The target is a Tfx family DNA-binding protein from Candidatus Hadarchaeia.

Target sequence: MPKDTFLTDMQVKILELRARGLTQSQIADQLKTSRANICIIERRARENLAKAERTVKFAAKLRAPAIIELKPGDDIMDAPKMIFEAADGAKIKVNLSTPEIIAKIKESSGNRLQGRSVRERIELVLTRDGGLLVY

Starting minibinder sequence: DPDNQLKIEAHDLVKDYLKANPGVSEEESEKELIKIFEKQVKERGGYSKKRIRRVLGNVFNIFYPQYQ

In silico complex, binder last:
């Protein structure tokens, strides 16, 4: 069992059983409780995971060596150059290729794009290890 | 970092070439761009021909359909 996390012991147990392929009904039978109870606990566990992920992303932003902003109207095809320029100034090796950068932005923020054009502001954070976080 | 600068240069070269040469086929465009890029980068040294071609190819393949 992981120690000192945002997950309760039961939340951890249910997530582990789900990862092994058990259904909520099977978990409920094993733990002698209702499927509805397992559903509630799993939902809370996943909410806690999501909150932790957002917290880690915020912390990474506070320590970010470079932040790149894509504004409404910007062409997403220009984003890799903007990232490489920021990385060059910060003396960081980017661990993503041009196609990988485009794919990551589309995967994480496709709903904020209209074709190539940025529809809603997207914030990109370059990490010290050369990774890219999309906010 | 010299890799960052290499990728910035590939971006600018491919974008500028495609804008200036809309009637050139994909195969001819990539072949010519590789030739130009290899010449520019070779004069500086420090990069293998394979890396130079990979960097250019990655940029070209994503850009060509977008600028036609």
């Amino acid at each position: 069992m992981p120690k000192d996390t945002f997950l309760t012991d039961m939340q951890v147990k249910i997530l582990e059983l789900r990862a092994r392929g058990l259904t909520q009904s099977q978990i409920a039978d094993q733990l002698k409780t209702s499927r509805a109870n397992i559903c509630i606990i799993e939902r809370r566990a996943r909410e806690n995971l999501a909150k932790a992920e957002r917290t880690v992303k915020f912390a990474a932003k506070l320590r970010a060596p470079a932040i790149i902003e894509l504004k409404p109207g910007d062409d997403i095809m220009d984003a890799p150059k903007m990232i490489f320029e920021a990385a060059d100034g910060a003396k960081i090796k980017v661990n993503l290729s041009t196609p990988e950068i485009i794919a990551k932005i589309k995967e994480s923020s496709g709903n904020r794009l209209q074709g190539r054009s940025v529809r809603e502001r997207i914030e990109l954070v370059l990490t010290r290890d050369g990774g890219l976080l999309v906010y | 970092d010299p890799d960052n600068q290499l990728k910035i240069e590939a971006h600018d070269l491919v974008k500028d070439y495609l804008k200036a040469n809309p009637g050139v086929s994909e195969e001819e465009s990539e072949k010519e761009l590789i030739k130009i890029f290899e010449k520019q980068v070779k004069e500086r040294g420090g990069y293998s021909k394979k890396r130079i071609r990979r960097v250019l190819g990655n940029v070209f393949n994503i850009f060509y359909p977008q600028y036609q």

All structures and outcomes here are computed predictions; none has been measured.

## Step 1: K15->P

Here's my read on the binder replacement K15->P: a predicted loss in affinity. K15, in helix 1, forms a salt bridge with target D78, whereas the proline variant cannot be placed reliably on the target. Proline removes the charge and lacks the backbone NH that a helix needs, so either effect could be responsible. The starting design remains the parent sequence, the best so far and the basis for the next step.

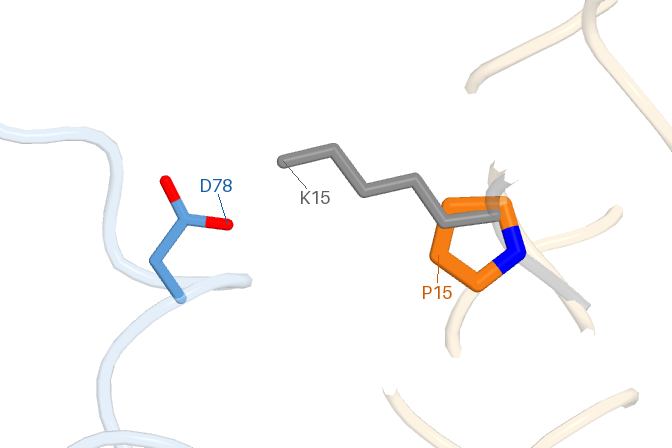
K15->P near target D78, with the variant laid onto the parent's pose; the old side chain is gray, the new one orange and the target's residues blue. Each close-up shows one of several predicted models, with close polar atoms joined by dashes; a bond that most other predictions lack is treated as absent in the text.

## Step 2: Q5->Y

The Q5->Y variant is predicted to engage the target about as strongly as the parent sequence does. Q5, in helix 1, only grazes target D88, and the tyrosine finds no consistent partner. The ring apparently adds nothing at this edge of the interface, and Q5 stays.

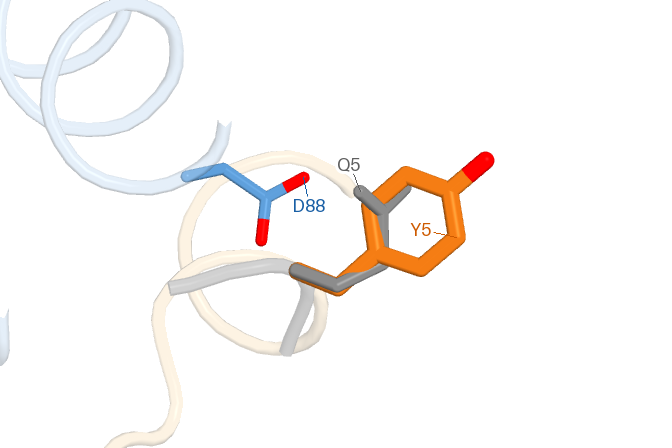
Q5->Y beside target D88.

## Step 3: D1->A and K7->Q

With D1->A and K7->Q, the binder's predicted affinity rises sharply. In the N-terminal loop, A1 keeps the backbone hydrogen bond to target D88 but loses the aspartate's packing against target K93. In helix 1, Q7 rests on target F84, as the lysine did.

These contacts do not explain so large a gain. Removing a negative charge near D88 may help, as may having a neutral side chain against F84, but the two replacements cannot be separated. Both go into the new parent sequence.

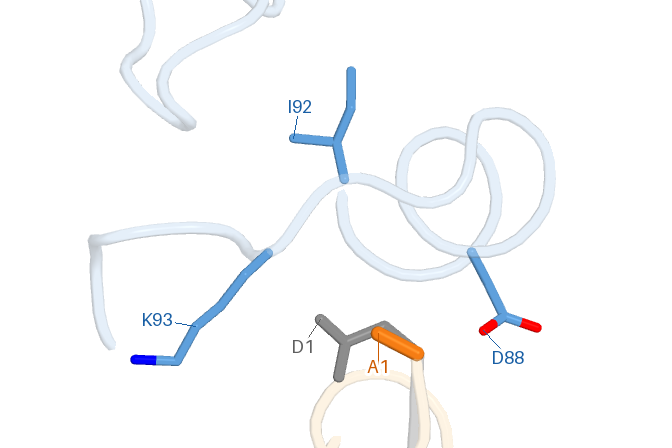
D1->A with target D88, I92 and K93.

## Step 4: Q66->D

It seems from the prediction that the Q66->D variant binds less strongly than the parent sequence. Q66, in helix 3, lies against target M77 and R116 and makes a backbone hydrogen bond to R116. D66 holds none of these contacts, and a new one between binder I62 and target P99 does not compensate. Aspartate is one methylene shorter and probably lacks the reach. Q66 stays.

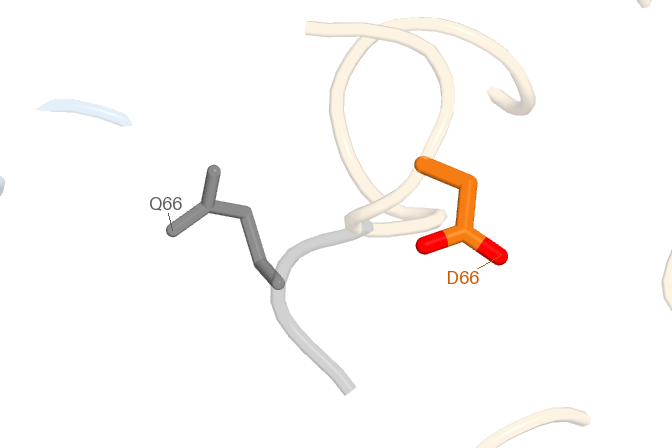
Q66->D, with the old binder laid onto the new pose and no target residue near enough to draw.

## Step 5: N4->T and H11->K

The predicted result for N4->T with H11->K is a large setback. In the parent sequence, loop residue N4 sits against target A87 and D88 and hydrogen-bonds to the backbone of target I92, while H11 in helix 1 leans on target K81.

The variant has no dependable pose and is dropped. Threonine may be too short to reach that backbone, and lysine would bring a positive charge up to K81, but I cannot apportion the damage.

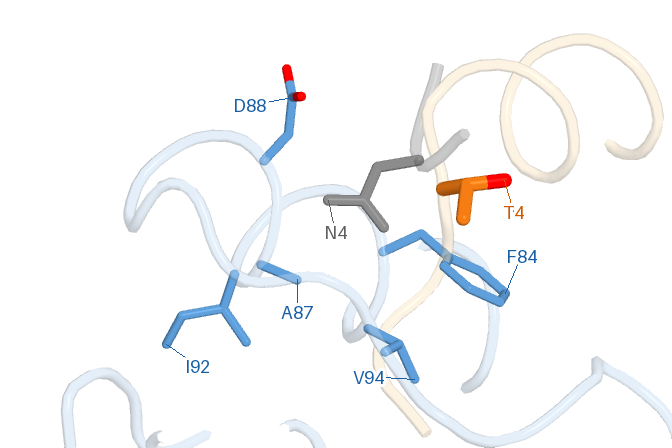
N4->T laid onto the parent's pose, among target F84, A87, D88, I92 and V94.

## Step 6: N4->L and Q66->H

My read on N4->L with Q66->H is a large loss in predicted affinity. The binder's position becomes uncertain, so there are no new contacts to inspect. Leucine is close to asparagine in size, but its side chain cannot hydrogen-bond to the backbone of target I92. Histidine may also fit less well than the flexible glutamine against target M77 and R116. Neither is kept.

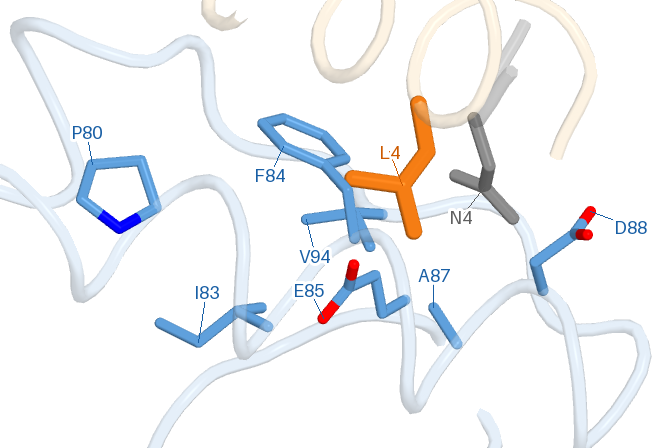
N4->L laid onto the parent's pose, with target residues including F84, A87, D88 and V94.

## Step 7: I8->M and Q66->L

The variant carrying I8->M and Q66->L is predicted to engage the target far less strongly than the parent sequence does. I8, in helix 1, nestles among target K81, F84 and E85; methionine keeps the last two but trades K81 for D88. L66 still touches target M77 and R116, without the backbone hydrogen bond.

New contacts appear between binder D3 and target K93, and between binder I62 and target P99. The shifted packing at position 8, the missing hydrogen bond, or both presumably outweigh them, and the parent sequence stands.

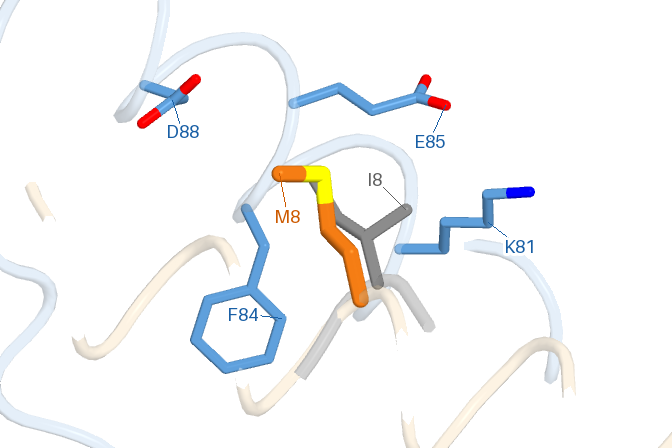
I8->M against target K81, F84, E85 and D88.

## Step 8: Q7->V and H11->E

When the binder takes Q7->V and H11->E, its predicted affinity falls steeply. In the parent sequence these positions meet target F84 and K81, respectively, but no trustworthy arrangement emerges for the variant. Valine is a relatively poor helix former, and glutamate, though it might pair with K81, would also lie near target D78. Both explanations are conjecture, and the pair is discarded.

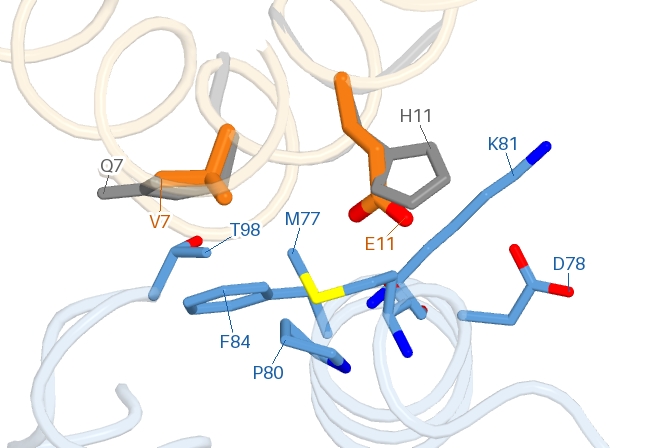
H11->E and Q7->V laid onto the parent's pose, with target residues including D78, K81, F84 and T98.

## Step 9: Q5->N and D12->E

As modelled, the variant with Q5->N and D12->E seems to bind far less strongly than the parent sequence. In the current parent, Q5 touches and hydrogen-bonds to target D88, which the shorter asparagine only brushes. Further along helix 1, E12 preserves the aspartate's packing and salt bridge with target K81, but brings its charge close to target E85.

That repulsion and the lost hydrogen bond are both plausible costs of changing a side chain by one methylene. Neither replacement is retained.

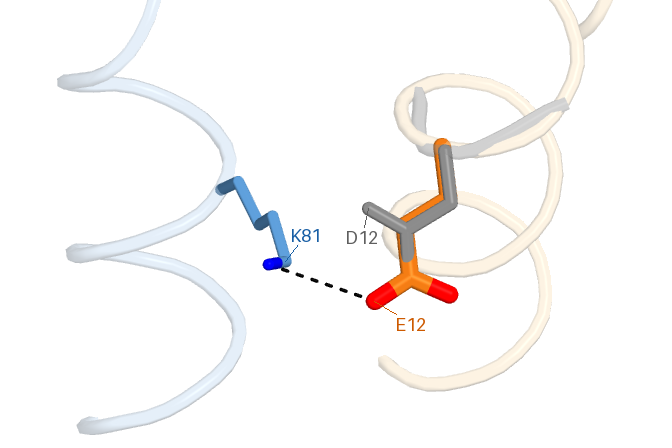
D12->E next to target K81.

## Step 10: N4->V and F63->Y

For N4->V with F63->Y, the prediction is a large setback. The variant settles into no convincing pose. Valine lacks the amide with which N4 bonds to the backbone of target I92. F63, in helix 3, sits against target M77, where a tyrosine hydroxyl might be hard to accommodate. Either could matter, and the parent sequence is unchanged.

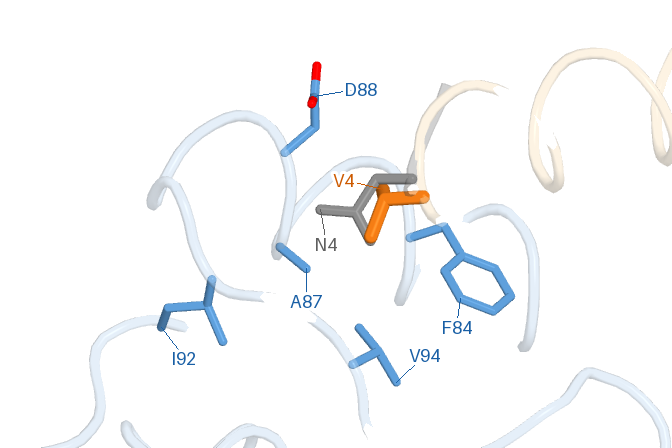
N4->V laid onto the parent's pose, near target F84, A87, D88, I92 and V94.

## Step 11: F63->L

I read F63->L as a predicted loss in affinity. The phenylalanine ring lies against target M77, which leucine scarcely reaches. The neighbouring binder residue I62 also leaves M77, meeting target T98 and P99 instead. Methionine packs well with aromatic rings, and this single replacement suggests that a smaller aliphatic side chain cannot hold the patch together as well. F63 stays.

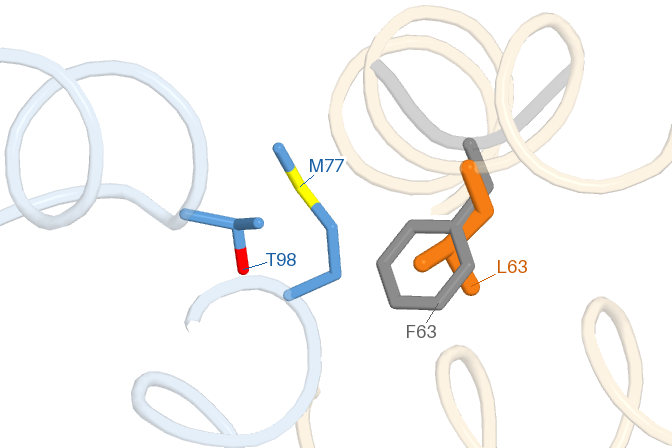
F63->L with target M77 and T98.

## Step 12: N4->K and Q7->S

The variant with N4->K and Q7->S is expected to engage the target much less strongly than the parent sequence does. Its placement is too uncertain to assign contacts. Lysine may be too long for the niche that N4 occupies by target A87, D88 and I92, and serine offers target F84 less surface than glutamine. Neither goes forward.

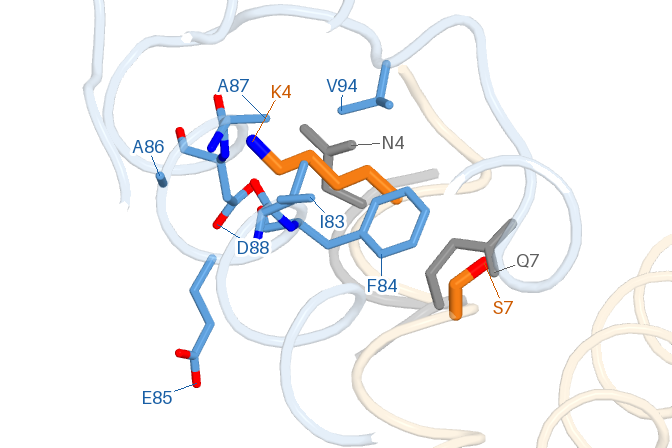
N4->K and Q7->S laid onto the parent's pose, with target residues including F84, A87, D88 and V94.

## Step 13: Q7->A and F63->L

With Q7->A and F63->L, the binder's computed affinity drops sharply. The parent's contacts, Q7 with target F84 and F63 with target M77, give way to a poorly defined complex. F63->L was already unfavorable alone, and the larger loss here suggests that trimming Q7 adds a cost, perhaps by weakening helix 1's hold along with that of helix 3. The pair is dropped.

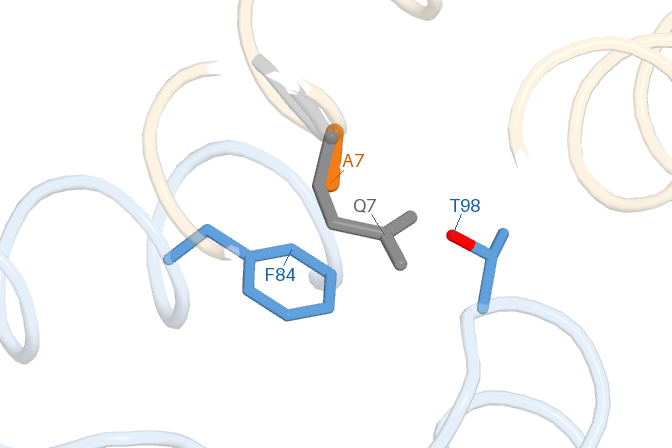
Q7->A near target F84 and T98.

## Step 14: Q7->F

The Q7->F variant appears, in the prediction, to bind less strongly than the parent sequence. F7 contacts target F84 just as glutamine does, so the ring gains no new partner. Meanwhile binder A1 picks up target K93 but loses its backbone hydrogen bond to target D88. The extra bulk may nudge the N-terminal loop out of place. Q7 stays.

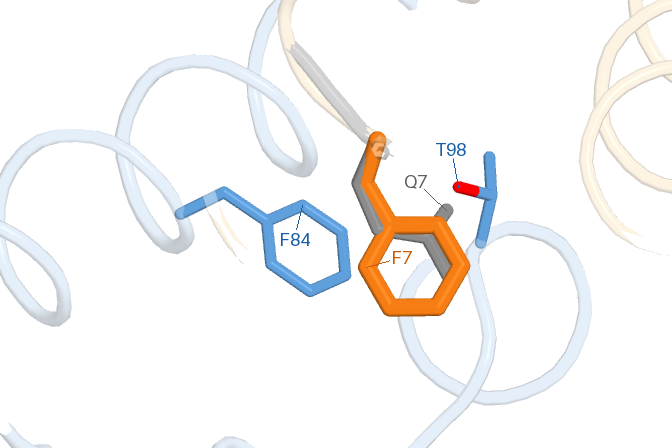
Q7->F with target F84 and T98.

## Step 15: Q66->E

The predicted result for Q66->E is an improvement. Glutamate keeps the packing against target M77 and R116 and the backbone hydrogen bond to R116, then adds a salt bridge to that arginine.

It has nearly the shape of glutamine, so it probably supplies the charge without disturbing the fit. Aspartate offered the same charge in step 4 and lost its contacts, which argues that length matters too. E66 joins the parent sequence.

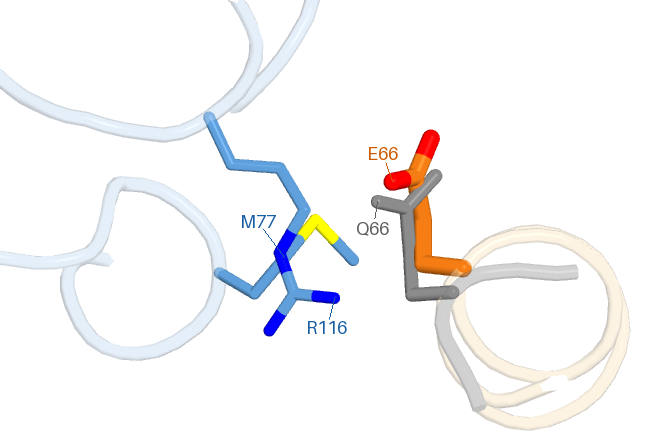
Q66->E against target M77 and R116.

## Step 16: A1->L and E66->L

Here's my read on A1->L with E66->L: a large predicted loss in affinity. In this parent, A1 touches target K93 and makes its backbone hydrogen bond to target D88. L1 keeps both and adds target K91 and I92. L66 stays against target M77 and R116 but gives up the salt bridge and backbone hydrogen bond, and binder D12 loses its packing with target K81.

I suspect position 66, where leucine also featured in step 7, though neither step isolates it. A1 and E66 remain.

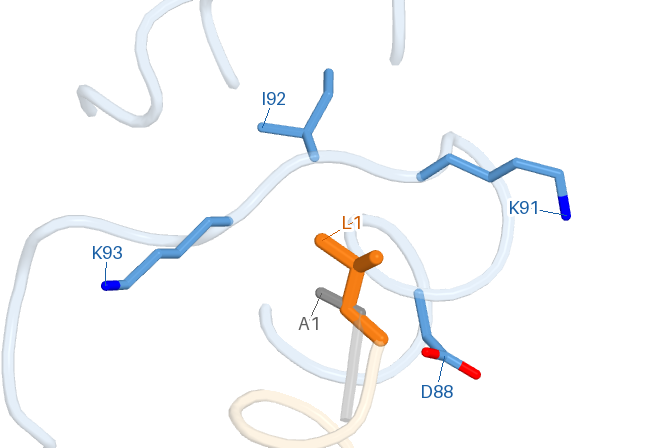
A1->L with target D88, K91, I92 and K93.

## Step 17: F63->L alongside E66

Made in the current parent sequence, the F63->L variant is predicted to engage the target far less strongly than that parent does. Leucine again makes only glancing contact with target M77, and binder I62 again leaves M77 for target T98. The nearby salt bridge from E66 evidently cannot stand in for the ring, so F63 is retained.

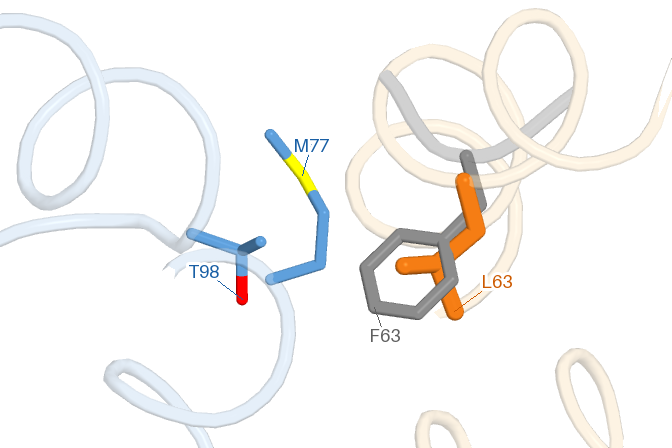
F63->L beside target M77 and T98.

## Step 18: A1->P

When the binder takes A1->P, its predicted affinity holds about steady. Proline spreads over target D88, K91, I92 and K93, but the backbone hydrogen bond to D88 goes, as does the contact between binder N4 and target A87. The gains and losses may simply cancel. Here at the chain's tip, unlike position 15, proline has no helix to disrupt. The parent sequence keeps A1.

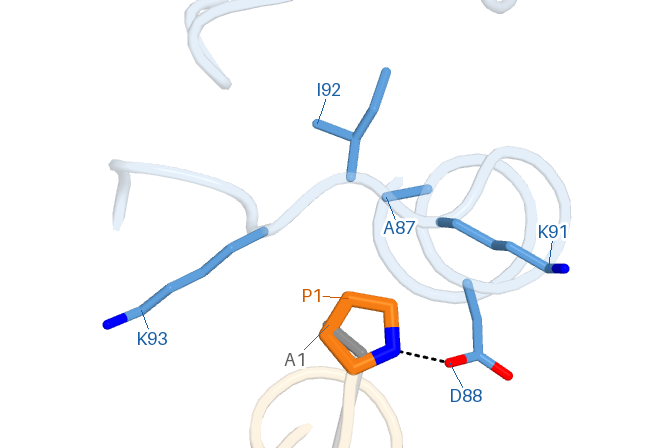
A1->P among target A87, D88, K91, I92 and K93.

## Step 19: D3->Y and N58->D

It seems from the prediction that the variant with D3->Y and N58->D binds more strongly than the parent sequence. D3, in the N-terminal loop, only skims target K93, whereas Y3 lies against target loop residues K91 and I92. In helix 3, D58 touches target P99 as the asparagine did.

Binder N4 also resettles. It gives up packing with target A87 and D88, and gains a backbone hydrogen bond to D88, a further hydrogen bond to that residue, and one to the backbone of target V94. Binder Q5 loses its hydrogen bond to D88. The tyrosine may seat the loop more favorably, but D58 could contribute as well, and both are carried forward.

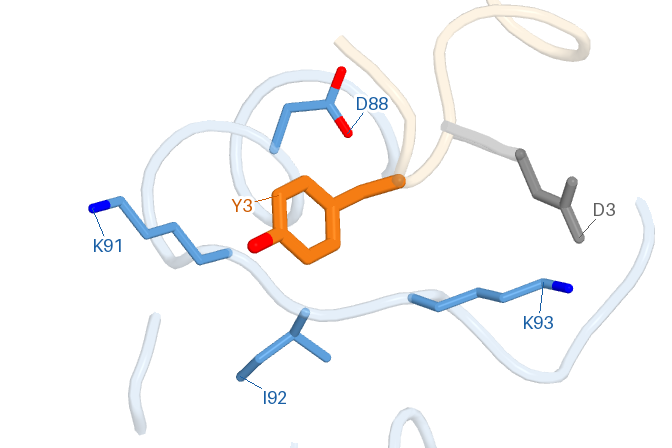
D3->Y with target D88, K91, I92 and K93, the old binder laid onto the new pose.

## The resulting design

The best design overall comes from step 19. It carries D1->A, D3->Y, K7->Q, N58->D and Q66->E, and is predicted to bind far better than the start, with a confidently modelled interface.

Final sequence: APYNQLQIEAHDLVKDYLKANPGVSEEESEKELIKIFEKQVKERGGYSKKRIRRVLGDVFNIFYPEYQ

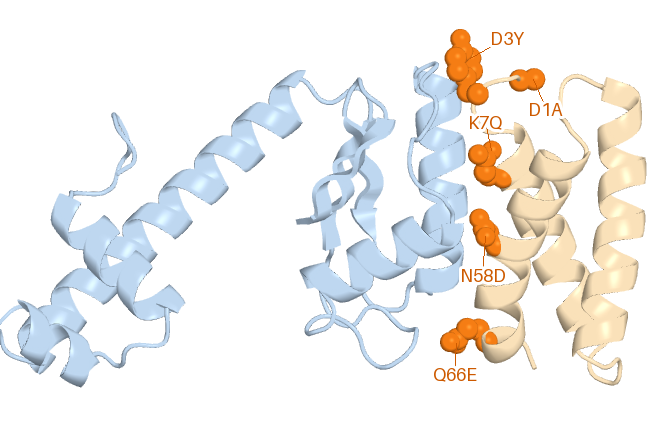
The whole final complex, with the target pale blue, the binder pale orange and the side chains that differ from the start as orange spheres.

## What this target wants from a binder

In the binder's N-terminal loop, the predictions favor asparagine at position 4, hydrogen-bonded to target D88 and the backbone of I92 and V94. Every variant that replaces it fares far worse, although each carries a second replacement. Position 1 accepts alanine or proline, and tyrosine at position 3, covering target K91 and I92, is favored together with aspartate at position 58 beside target P99.

Along helix 1, they favor glutamine at position 7 and isoleucine at position 8 against target F84, and histidine at position 11 by target D78 and K81. Complementary charges complete this face, with binder D12 pairing with target K81 and binder K15 with target D78.

In helix 3, single replacements give the clearest guidance. Position 63 does best with phenylalanine against target M77, flanked by binder I62 and Y67, and position 66 with glutamate, which has both the reach and the charge for target R116.

The predictions argue against proline at binder position 15, phenylalanine at 7, leucine at 63 and aspartate at 66. Less directly, they warn against bringing an acid close to target E85, or giving up the polar contacts at binder positions 4 and 66 for hydrophobic bulk.